# Recognition of a bacterial DUF1064 domain by a nanobody

A tryptophan on a β-strand near the C-terminus marked the binding site on the target, a bacterial DUF1064 domain-containing protein. The binder was a 124-residue nanobody (VHH), numbered here sequentially along its chain. All structures and mutational effects were derived from computation, and none was measured by experiment.

Target sequence: MTARHKFSAVRSQRGGQKFDSKLEAAYFDHLTGLMKAGEVVGFLRQVPFHLPGSVRYVCDFLVFWADGSCTFDDPKGMETAVYRAKMRQLQVLYPWAVVRSLTFKRKTWVAEIATTGGQDA

Starting nanobody: DVQLVESGGGLVHPGGSLRLSCAASGRTFSPKNAGWFRQAPGKDREFVAAIDSAGSIVYYADSVQGRFTISRDNDKNSVYLQMNSLKPEDTAVYYCAATEGYGFLLRRSNVKYWGRGTQVTVSS

Co-folded model of the target and the binder:
């Protein structure tokens, strides 16, 4: 039995990729530029984290950096209380993951640490 | 090796402004992630602001959001901190910091290079 996928016709000028928001599309373009510059090796989109109660948190990007590190980058317009609750669960259940919440202001991406990937120094 | 030298500290009254500079020298390359920490007397060194290698992603401690602006000039191998609306609780030695990593947040534990610090005093 074939899994049902919610495919849409590819209409994006960004290599045929469909995006849930303008912010996600803008960060995709940013990462593509970093790949061309050699700072990013590659990235995956729509990366799920499994939480209790069959709940999922889906991070918009998993980014592989040229230095061998990775980050979970999630461009958001605003952090909601539901989002913060999920991040508290991630901090406990996925303590190794570094999740960054990103907004775009005044031509600059502003990041906040949603989960620390371990402990404070 | 990278040496970090801070400048621009000083004494200012509340509501005033200062601009800190940090120059990287030696066998220099642009620091990858770079930023500022500060340490008030009797307290731990705390994060203030960070900027990525390209200058396109920044992040700030909650206590300085909206008042401080971090920037960099890679042609000059320099990082800057514009500090506006200064408060007495901003009084501290400010340290420039840099790491070898691209993607990790700037934390005390992953800082590879520290500057010697510059004193900022906000006092009436």
């Amino acid at each position: 039995m074939t899994a049902r996928h919610k495919f849409s016709a590819v209409r994006s000028q960004r290599g045929g990729q469909k995006f849930d928001s303008k912010l996600e599309a803008a960060y995709f373009d940013h990462l593509t530029g970093l790949m061309k510059a050699g700072e990013v090796v590659g990235f995956l989109r729509q990366v799920p984290f499994h939480l209790p109660g069959s709940v999922r948190y889906v991070c918009d990007f998993l980014v592989f950096w040229a230095d061998g590190s990775c980050t979970f980058d999630d461009p958001k317009g605003m952090e909601t209380a539901v989002y913060r609750a999920k991040m508290r669960q991630l901090q406990v259940l996925y303590p190794w993951a570094v999740v960054r919440s990103l907004t775009f202001k005044r031509k600059t991406w502003v990041a906040e640490i949603a989960t620390t990937g371990g402990q404070d120094a | 090796d990278v040496q970090l030298v801070e400048s621009g500290g000083g004494l200012v009254h509340p509501g005033g402004s200062l601009r800190l500079s940090c120059a990287a020298s030696g066998r220099t390359f642009s620091p990858k992630n770079a930023g500022w920490f500060r340490q008030a007397p009797g307290k731990d060194r705390e994060f203030v602001a960070a900027i990525d290698s390209a200058g396109s992603i920044v992040y700030y401690a909650d206590s300085v959001q909206g008042r401080f602006t971090i920037s960099r000039d890679n042609d000059k191998n320099s990082v800057y901190l514009q500090m506006n609306s200064l408060k007495p609780e901003d009084t501290a030695v400010y340290y420039c910091a840099a790491t070898e990593g691209y993607g990790f947040l700037l934390r005390r534990s992953n800082v590879k290079y520290w500057g010697r610090g510059t004193q900022v005093t906000v006092s009436s």

In the starting model, the nanobody's CDR2 paired with that strand through backbone hydrogen bonds, from Ser56 to target Trp109 and from Val58 to target Trp109 and Ala111. CDR3 reached a neighboring surface that included target Trp65, Asp67, Ser69 and Ile113. Each mutant was made from, and compared with, the best design so far, called the reference.

## 1. Y102R + L105Y

Versus the reference, Y102R + L105Y was predicted to bind worse. In CDR3, Tyr102 had rested against target Glu39, Trp65 and Asp67, with a backbone hydrogen bond to Asp67, while Leu105 had met target Ile113. The mutant could not be placed reliably, so its contacts were unknown. The starting design remained the reference.

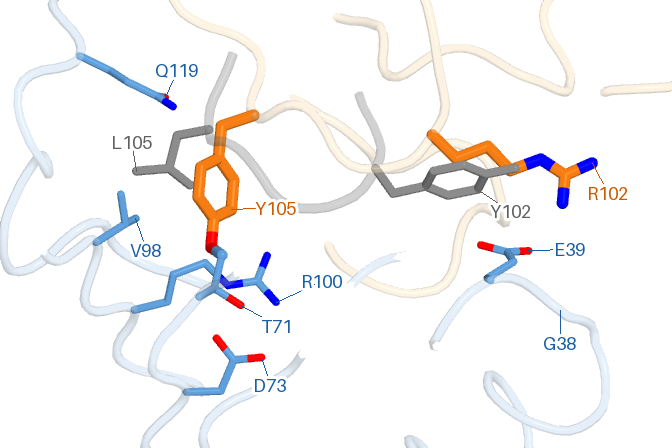
Y102R + L105Y near target Glu39, Val98 and Arg100, with old side chains in gray, new ones in orange and target residues in blue. In every panel, a dashed line is a polar contact in that particular model; a bond that most other predictions lack is treated as absent in the text.

## 2. S56G + Y102R + R107E

The S56G + Y102R + R107E substitutions reduced predicted affinity for the target. Besides pairing with the strand, CDR2 Ser56 had hydrogen-bonded to target His30, and CDR3 Arg107 had bonded to the backbone of target Thr116. The mutations removed a hydroxyl and an aromatic ring and reversed a charge. No dependable binding geometry emerged to show which mattered, and they were discarded.

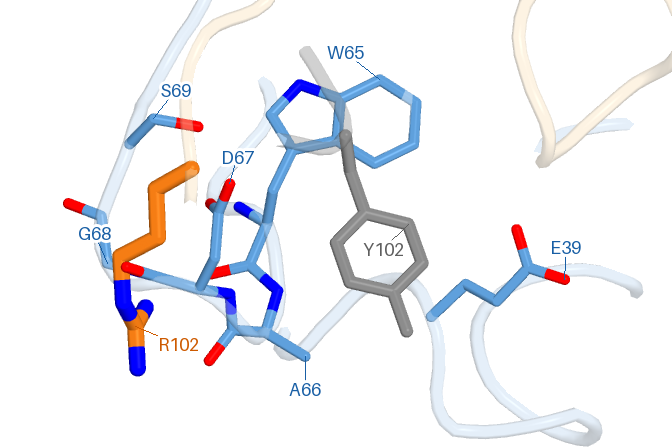
Y102R laid onto the earlier design's pose, near target Glu39, Trp65 and Asp67.

## 3. F104R

For the nanobody in complex with the target, F104R was computed to be an affinity-enhancing change. CDR3 Phe104 had lain against target Ser69, which the arginine only grazed. Elsewhere, the binder's Tyr59 gained contact with target Arg100. A flexible, charged side chain may have suited this polar surface better than a phenyl ring, although the local contacts did not explain the gain. This mutant became the reference.

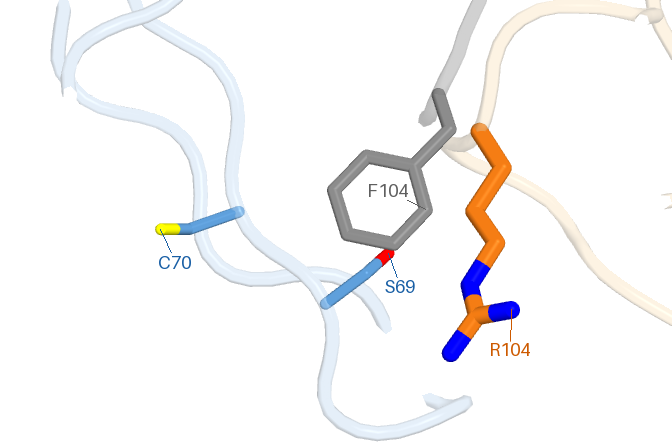
F104R beside target Ser69 and Cys70.

## 4. Y102R + G103A

Compared with the new reference, Y102R + G103A was expected to bind worse. Tyr102 had touched target Glu39, Trp65, Ala66 and Asp67, whereas Arg102 met only Gly68. The light contacts of neighboring Gly103 disappeared with alanine.

The nanobody shifted, bringing its Leu105 against target Thr116 and breaking the backbone bond from its Ser56 to target Trp109. Either the missing ring or the added methyl group could have unseated the loop, and neither mutation was kept.

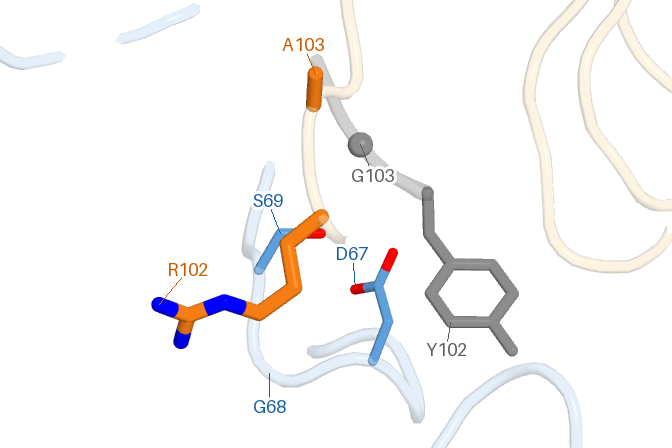
Y102R + G103A near target Asp67, Gly68 and Ser69, with the old binder laid onto the new pose.

## 5. Y102R + R107K

The Y102R + R107K substitutions greatly reduced predicted affinity. In the reference, Arg107 had lain along target Gln119, Asp120 and Ala121 and hydrogen-bonded to the Gln119 backbone. Lysine preserves the charge but lacks arginine's broad guanidinium group. With the Tyr102 ring also gone and no trustworthy model of the complex, the two effects could not be separated. The reference stood.

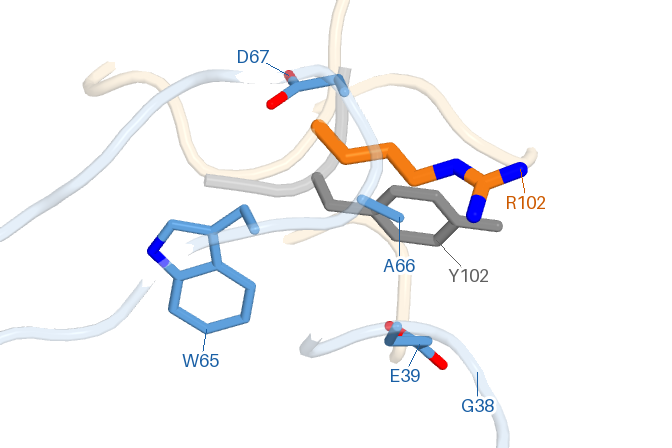
Y102R near target Glu39, Trp65 and Asp67.

## 6. D52E + G55S

In the modelled complex, D52E + G55S was a strongly affinity-enhancing change. Neither CDR2 position had made a steady contact before. Glu52 now formed a salt bridge with target Arg100, plausibly because one extra methylene brought the carboxylate within reach, and Ser55 settled against target Trp65. The mutations were not tested separately, so they shared the credit.

The binder's Ala54 also gained contact with target Glu39, while Ser53 and Tyr102 lost theirs, and the backbone bond from Ser56 to target Trp109 broke. The double mutant became the reference, with Tyr102 no longer steadily touching the target.

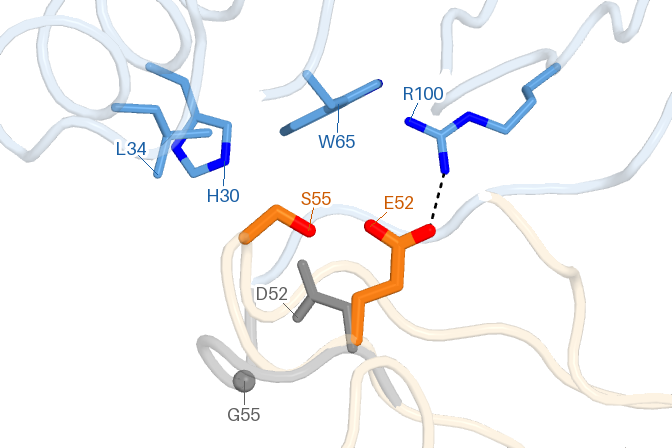
D52E + G55S near target His30, Trp65 and Arg100, with the old binder laid onto the new pose.

## 7. Y59W + L105F + R107H

Versus the reference, Y59W + L105F + R107H was predicted to bind worse. CDR2 Tyr59 had both hydrogen-bonded to and leaned against target Arg100. Tryptophan, lacking the phenolic hydroxyl, retained only the contacts with target Ala111 and Ile113.

In CDR3, Phe105 extended beyond target Ile113 to Thr116 and Gln119, and position 107 exchanged contact with target Gln119 for a histidine hydrogen bond to Asp120. These additions may have failed to offset the lost link to Arg100. The mutant was set aside.

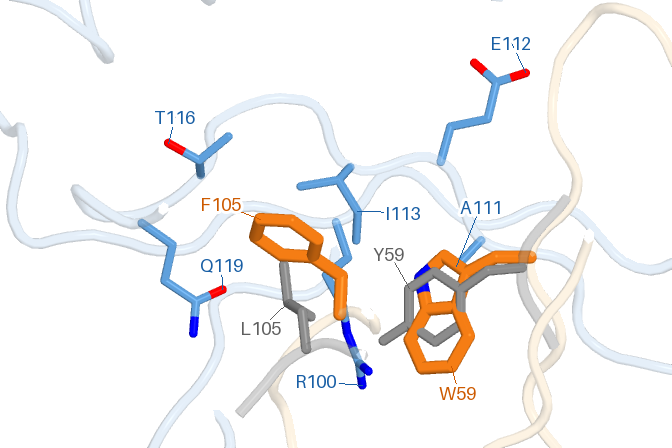
Y59W + L105F near target Arg100, Ala111, Ile113 and Gln119.

## 8. S55I

The S55I substitution sharply reduced computed affinity. Serine had fitted against target Trp65, but isoleucine met target His30 instead. The binder's Ser56 recovered its backbone bond to target Trp109, while Ile57 lost target Leu102 and Tyr59 lost target Ile113. The bulky, β-branched side chain probably displaced CDR2 at the expense of nearby hydrophobic packing. Serine was retained.

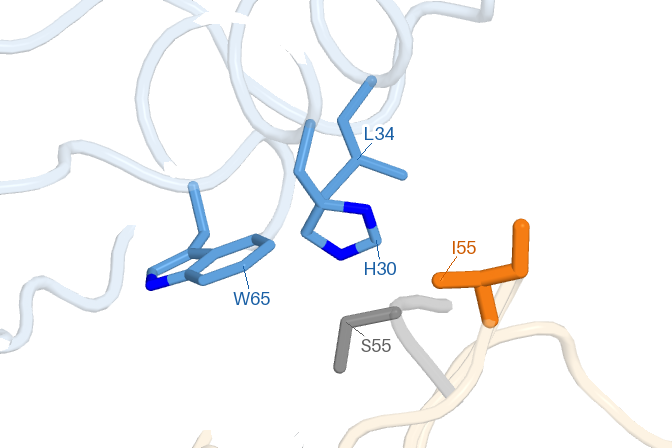
S55I among target His30, Leu34 and Trp65.

## 9. T99S + Y102R + L106K

For the modelled complex, T99S + Y102R + L106K was an essentially affinity-neutral change. None of these CDR3 positions had held a steady contact. Ser99 still made none and Lys106 only brushed target Ile113, but Arg102 lay against target Trp65, formed a salt bridge with Asp67 and hydrogen-bonded to Ser69.

The binder's Arg107 also paired with target Asp120, while its Leu105 left target Ile113. New polar bonds, which must compete with water, may have merely balanced the lost hydrophobic contact. The reference was unchanged.

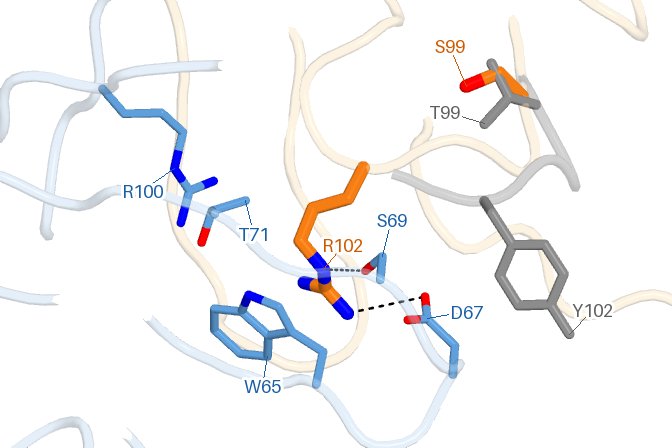
T99S + Y102R near target Trp65, Asp67 and Ser69, with the old binder laid onto the new pose.

## 10. V58M

Relative to the reference, V58M was expected to bind worse. Methionine kept this CDR2 position's backbone bonds to target Trp109 and Ala111 and its contact with Thr108, but lost Val110. Valine is compact and favors β-strands, so it probably fitted the paired strands better than a long, flexible side chain. Val58 stayed.

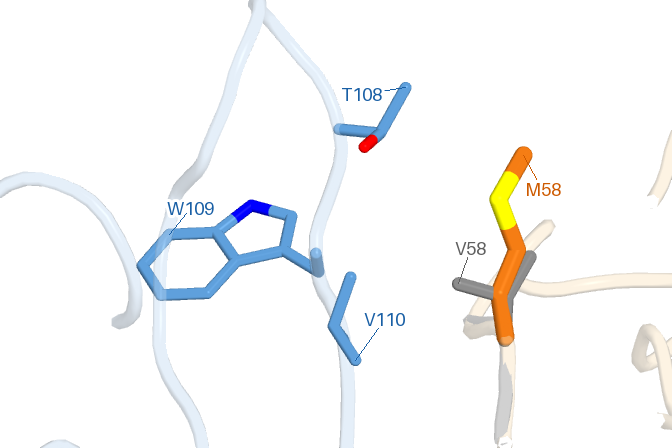
V58M beside target Thr108, Trp109 and Val110.

## 11. S55D + I57F + R104N

The S55D + I57F + R104N substitutions greatly lowered predicted affinity. Ser55 had adjoined target Trp65, and Ile57 had nestled among target Tyr27, Leu102 and Trp109, while Arg104 had no steady partner. A charge beside the tryptophan or a ring in the hydrophobic cluster could have disturbed CDR2, but the mutant's placement was too uncertain to tell. It was not carried forward.

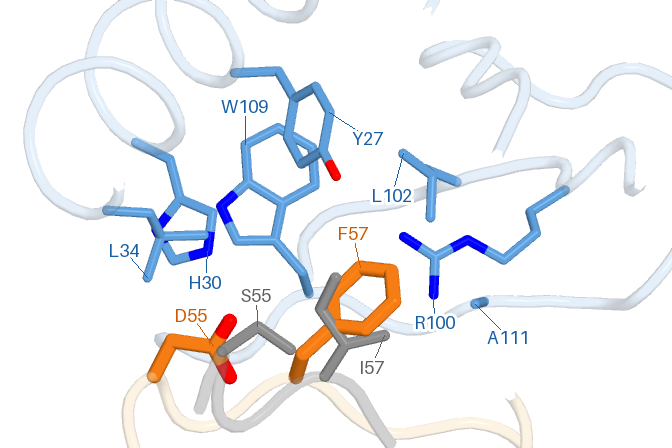
S55D + I57F near target Tyr27, His30, Leu102 and Trp109.

## 12. S109G

In the computed complex, S109G was a roughly affinity-neutral change. Neither serine nor glycine at this CDR3 position touched the target steadily, consistent with a side chain that contributed little to recognition. The reference kept its serine.

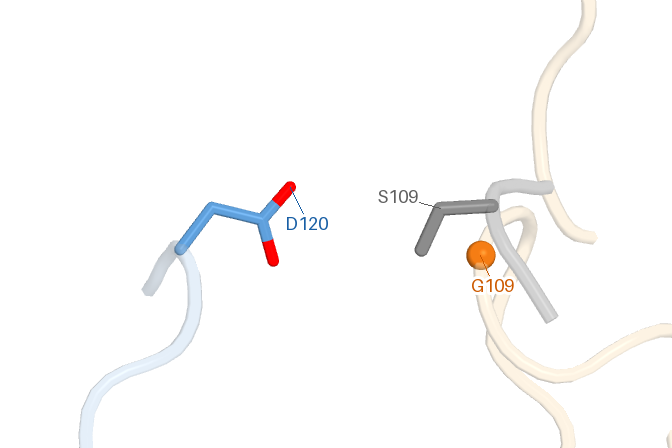
S109G shown with target Asp120.

## 13. A54G + Y59L

Versus the reference, A54G + Y59L was predicted to bind worse. Ala54 had rested against target Glu39, whereas glycine only skimmed Glu39 and Leu34. Leu59 lay along target Ala111, Glu112 and Ile113 but made neither of tyrosine's interactions with Arg100. Both replacements of Tyr59 thus lost the arginine, suggesting a role for the phenol, although neither was tested alone. The pair was dropped.

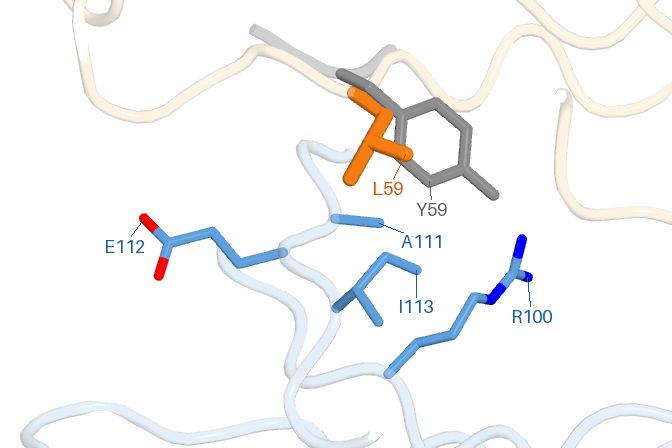
Y59L near target Arg100, Ala111, Glu112 and Ile113.

## 14. F29S + Y102R + V111I

The F29S + Y102R + V111I substitutions enhanced predicted affinity for the target. Position 29 in CDR1 and positions 102 and 111 in CDR3 made no steady target contact before or after. The one new interaction was a hydrogen bond from the binder's Arg104 to target Ser69.

The effect may have been indirect, through loop conformation, and could not be assigned to one mutation. Y102R had accompanied predicted losses only while Tyr102 was engaged with the target, so its effect probably depended on context. This mutant became the reference.

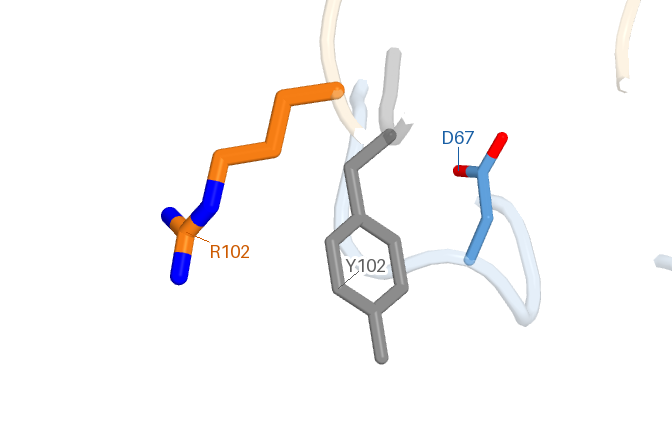
Y102R shown with target Asp67.

## 15. I57V + R107Y

For the modelled complex, I57V + R107Y was a strongly affinity-reducing change. Val57, one carbon smaller than isoleucine, kept target Leu102 and reached Ala111 but lost Tyr27 and Trp109. Arg107 had stretched along target Thr116, Gln119, Asp120 and Ala121, bonding to the Asp120 backbone, whereas tyrosine only glanced off Val98, Thr116 and Gln119. The binder's Leu105 also lost target Val98. Both sites probably contributed, and the reference stood.

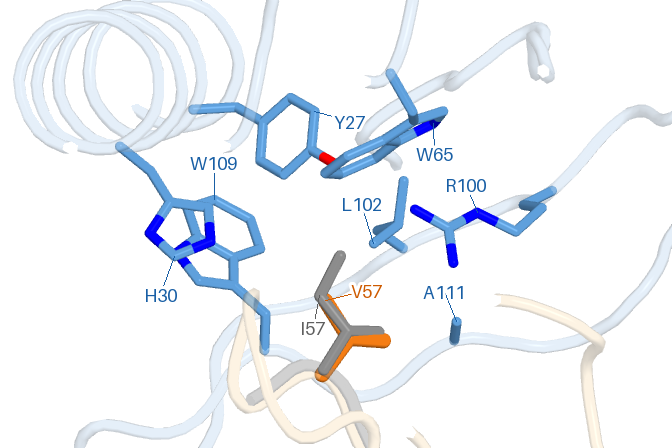
I57V among target Tyr27, Leu102, Trp109 and Ala111.

## What the target favored

The best design was mutant 14, which carried F29S + D52E + G55S + Y102R + F104R + V111I. It had a confidently modelled interface and was predicted to bind far better than the start.

Final nanobody: DVQLVESGGGLVHPGGSLRLSCAASGRTSSPKNAGWFRQAPGKDREFVAAIESASSIVYYADSVQGRFTISRDNDKNSVYLQMNSLKPEDTAVYYCAATEGRGRLLRRSNIKYWGRGTQVTVSS

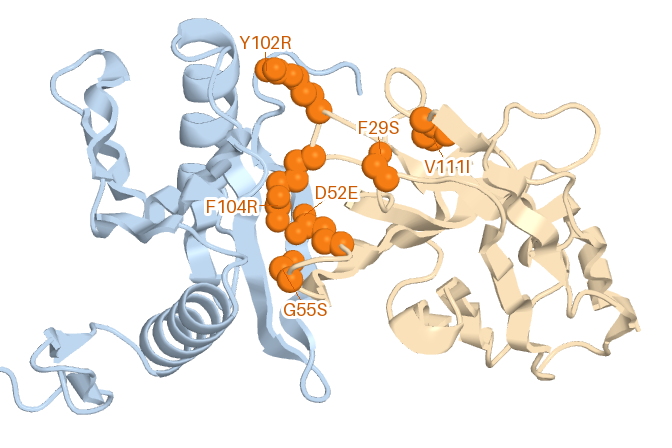
The whole final complex, with the target in pale blue, the binder in pale orange and side chains that differ from the start as orange spheres.

The predictions favored an interface centered on CDR2. Compact Val58 paired with the target strand at Trp109 and Ala111, and Ile57 filled the hydrophobic cluster of target Tyr27, Leu102 and Trp109. Target Arg100 was held by a long acidic side chain at 52 and a tyrosine at 59. Small residues suited positions 54 and 55, with alanine against target Glu39 and serine against target Trp65.

In CDR3, the models favored Leu105 against target Val98 and Ile113, and Arg107 along the target's C-terminal loop. Arg104 ultimately lay against target Trp65, formed a salt bridge with Asp67 and hydrogen-bonded to Ser69. Two like-charge approaches remained, from Arg104 to target Arg100 and from framework Asp62 to target Glu112.

The predictions argued most directly against isoleucine at 55 and methionine at 58. On the weaker evidence of combined mutations, they also disfavored resizing Ile57, replacing Tyr59 or Arg107, and removing Tyr102 while it still engaged the target.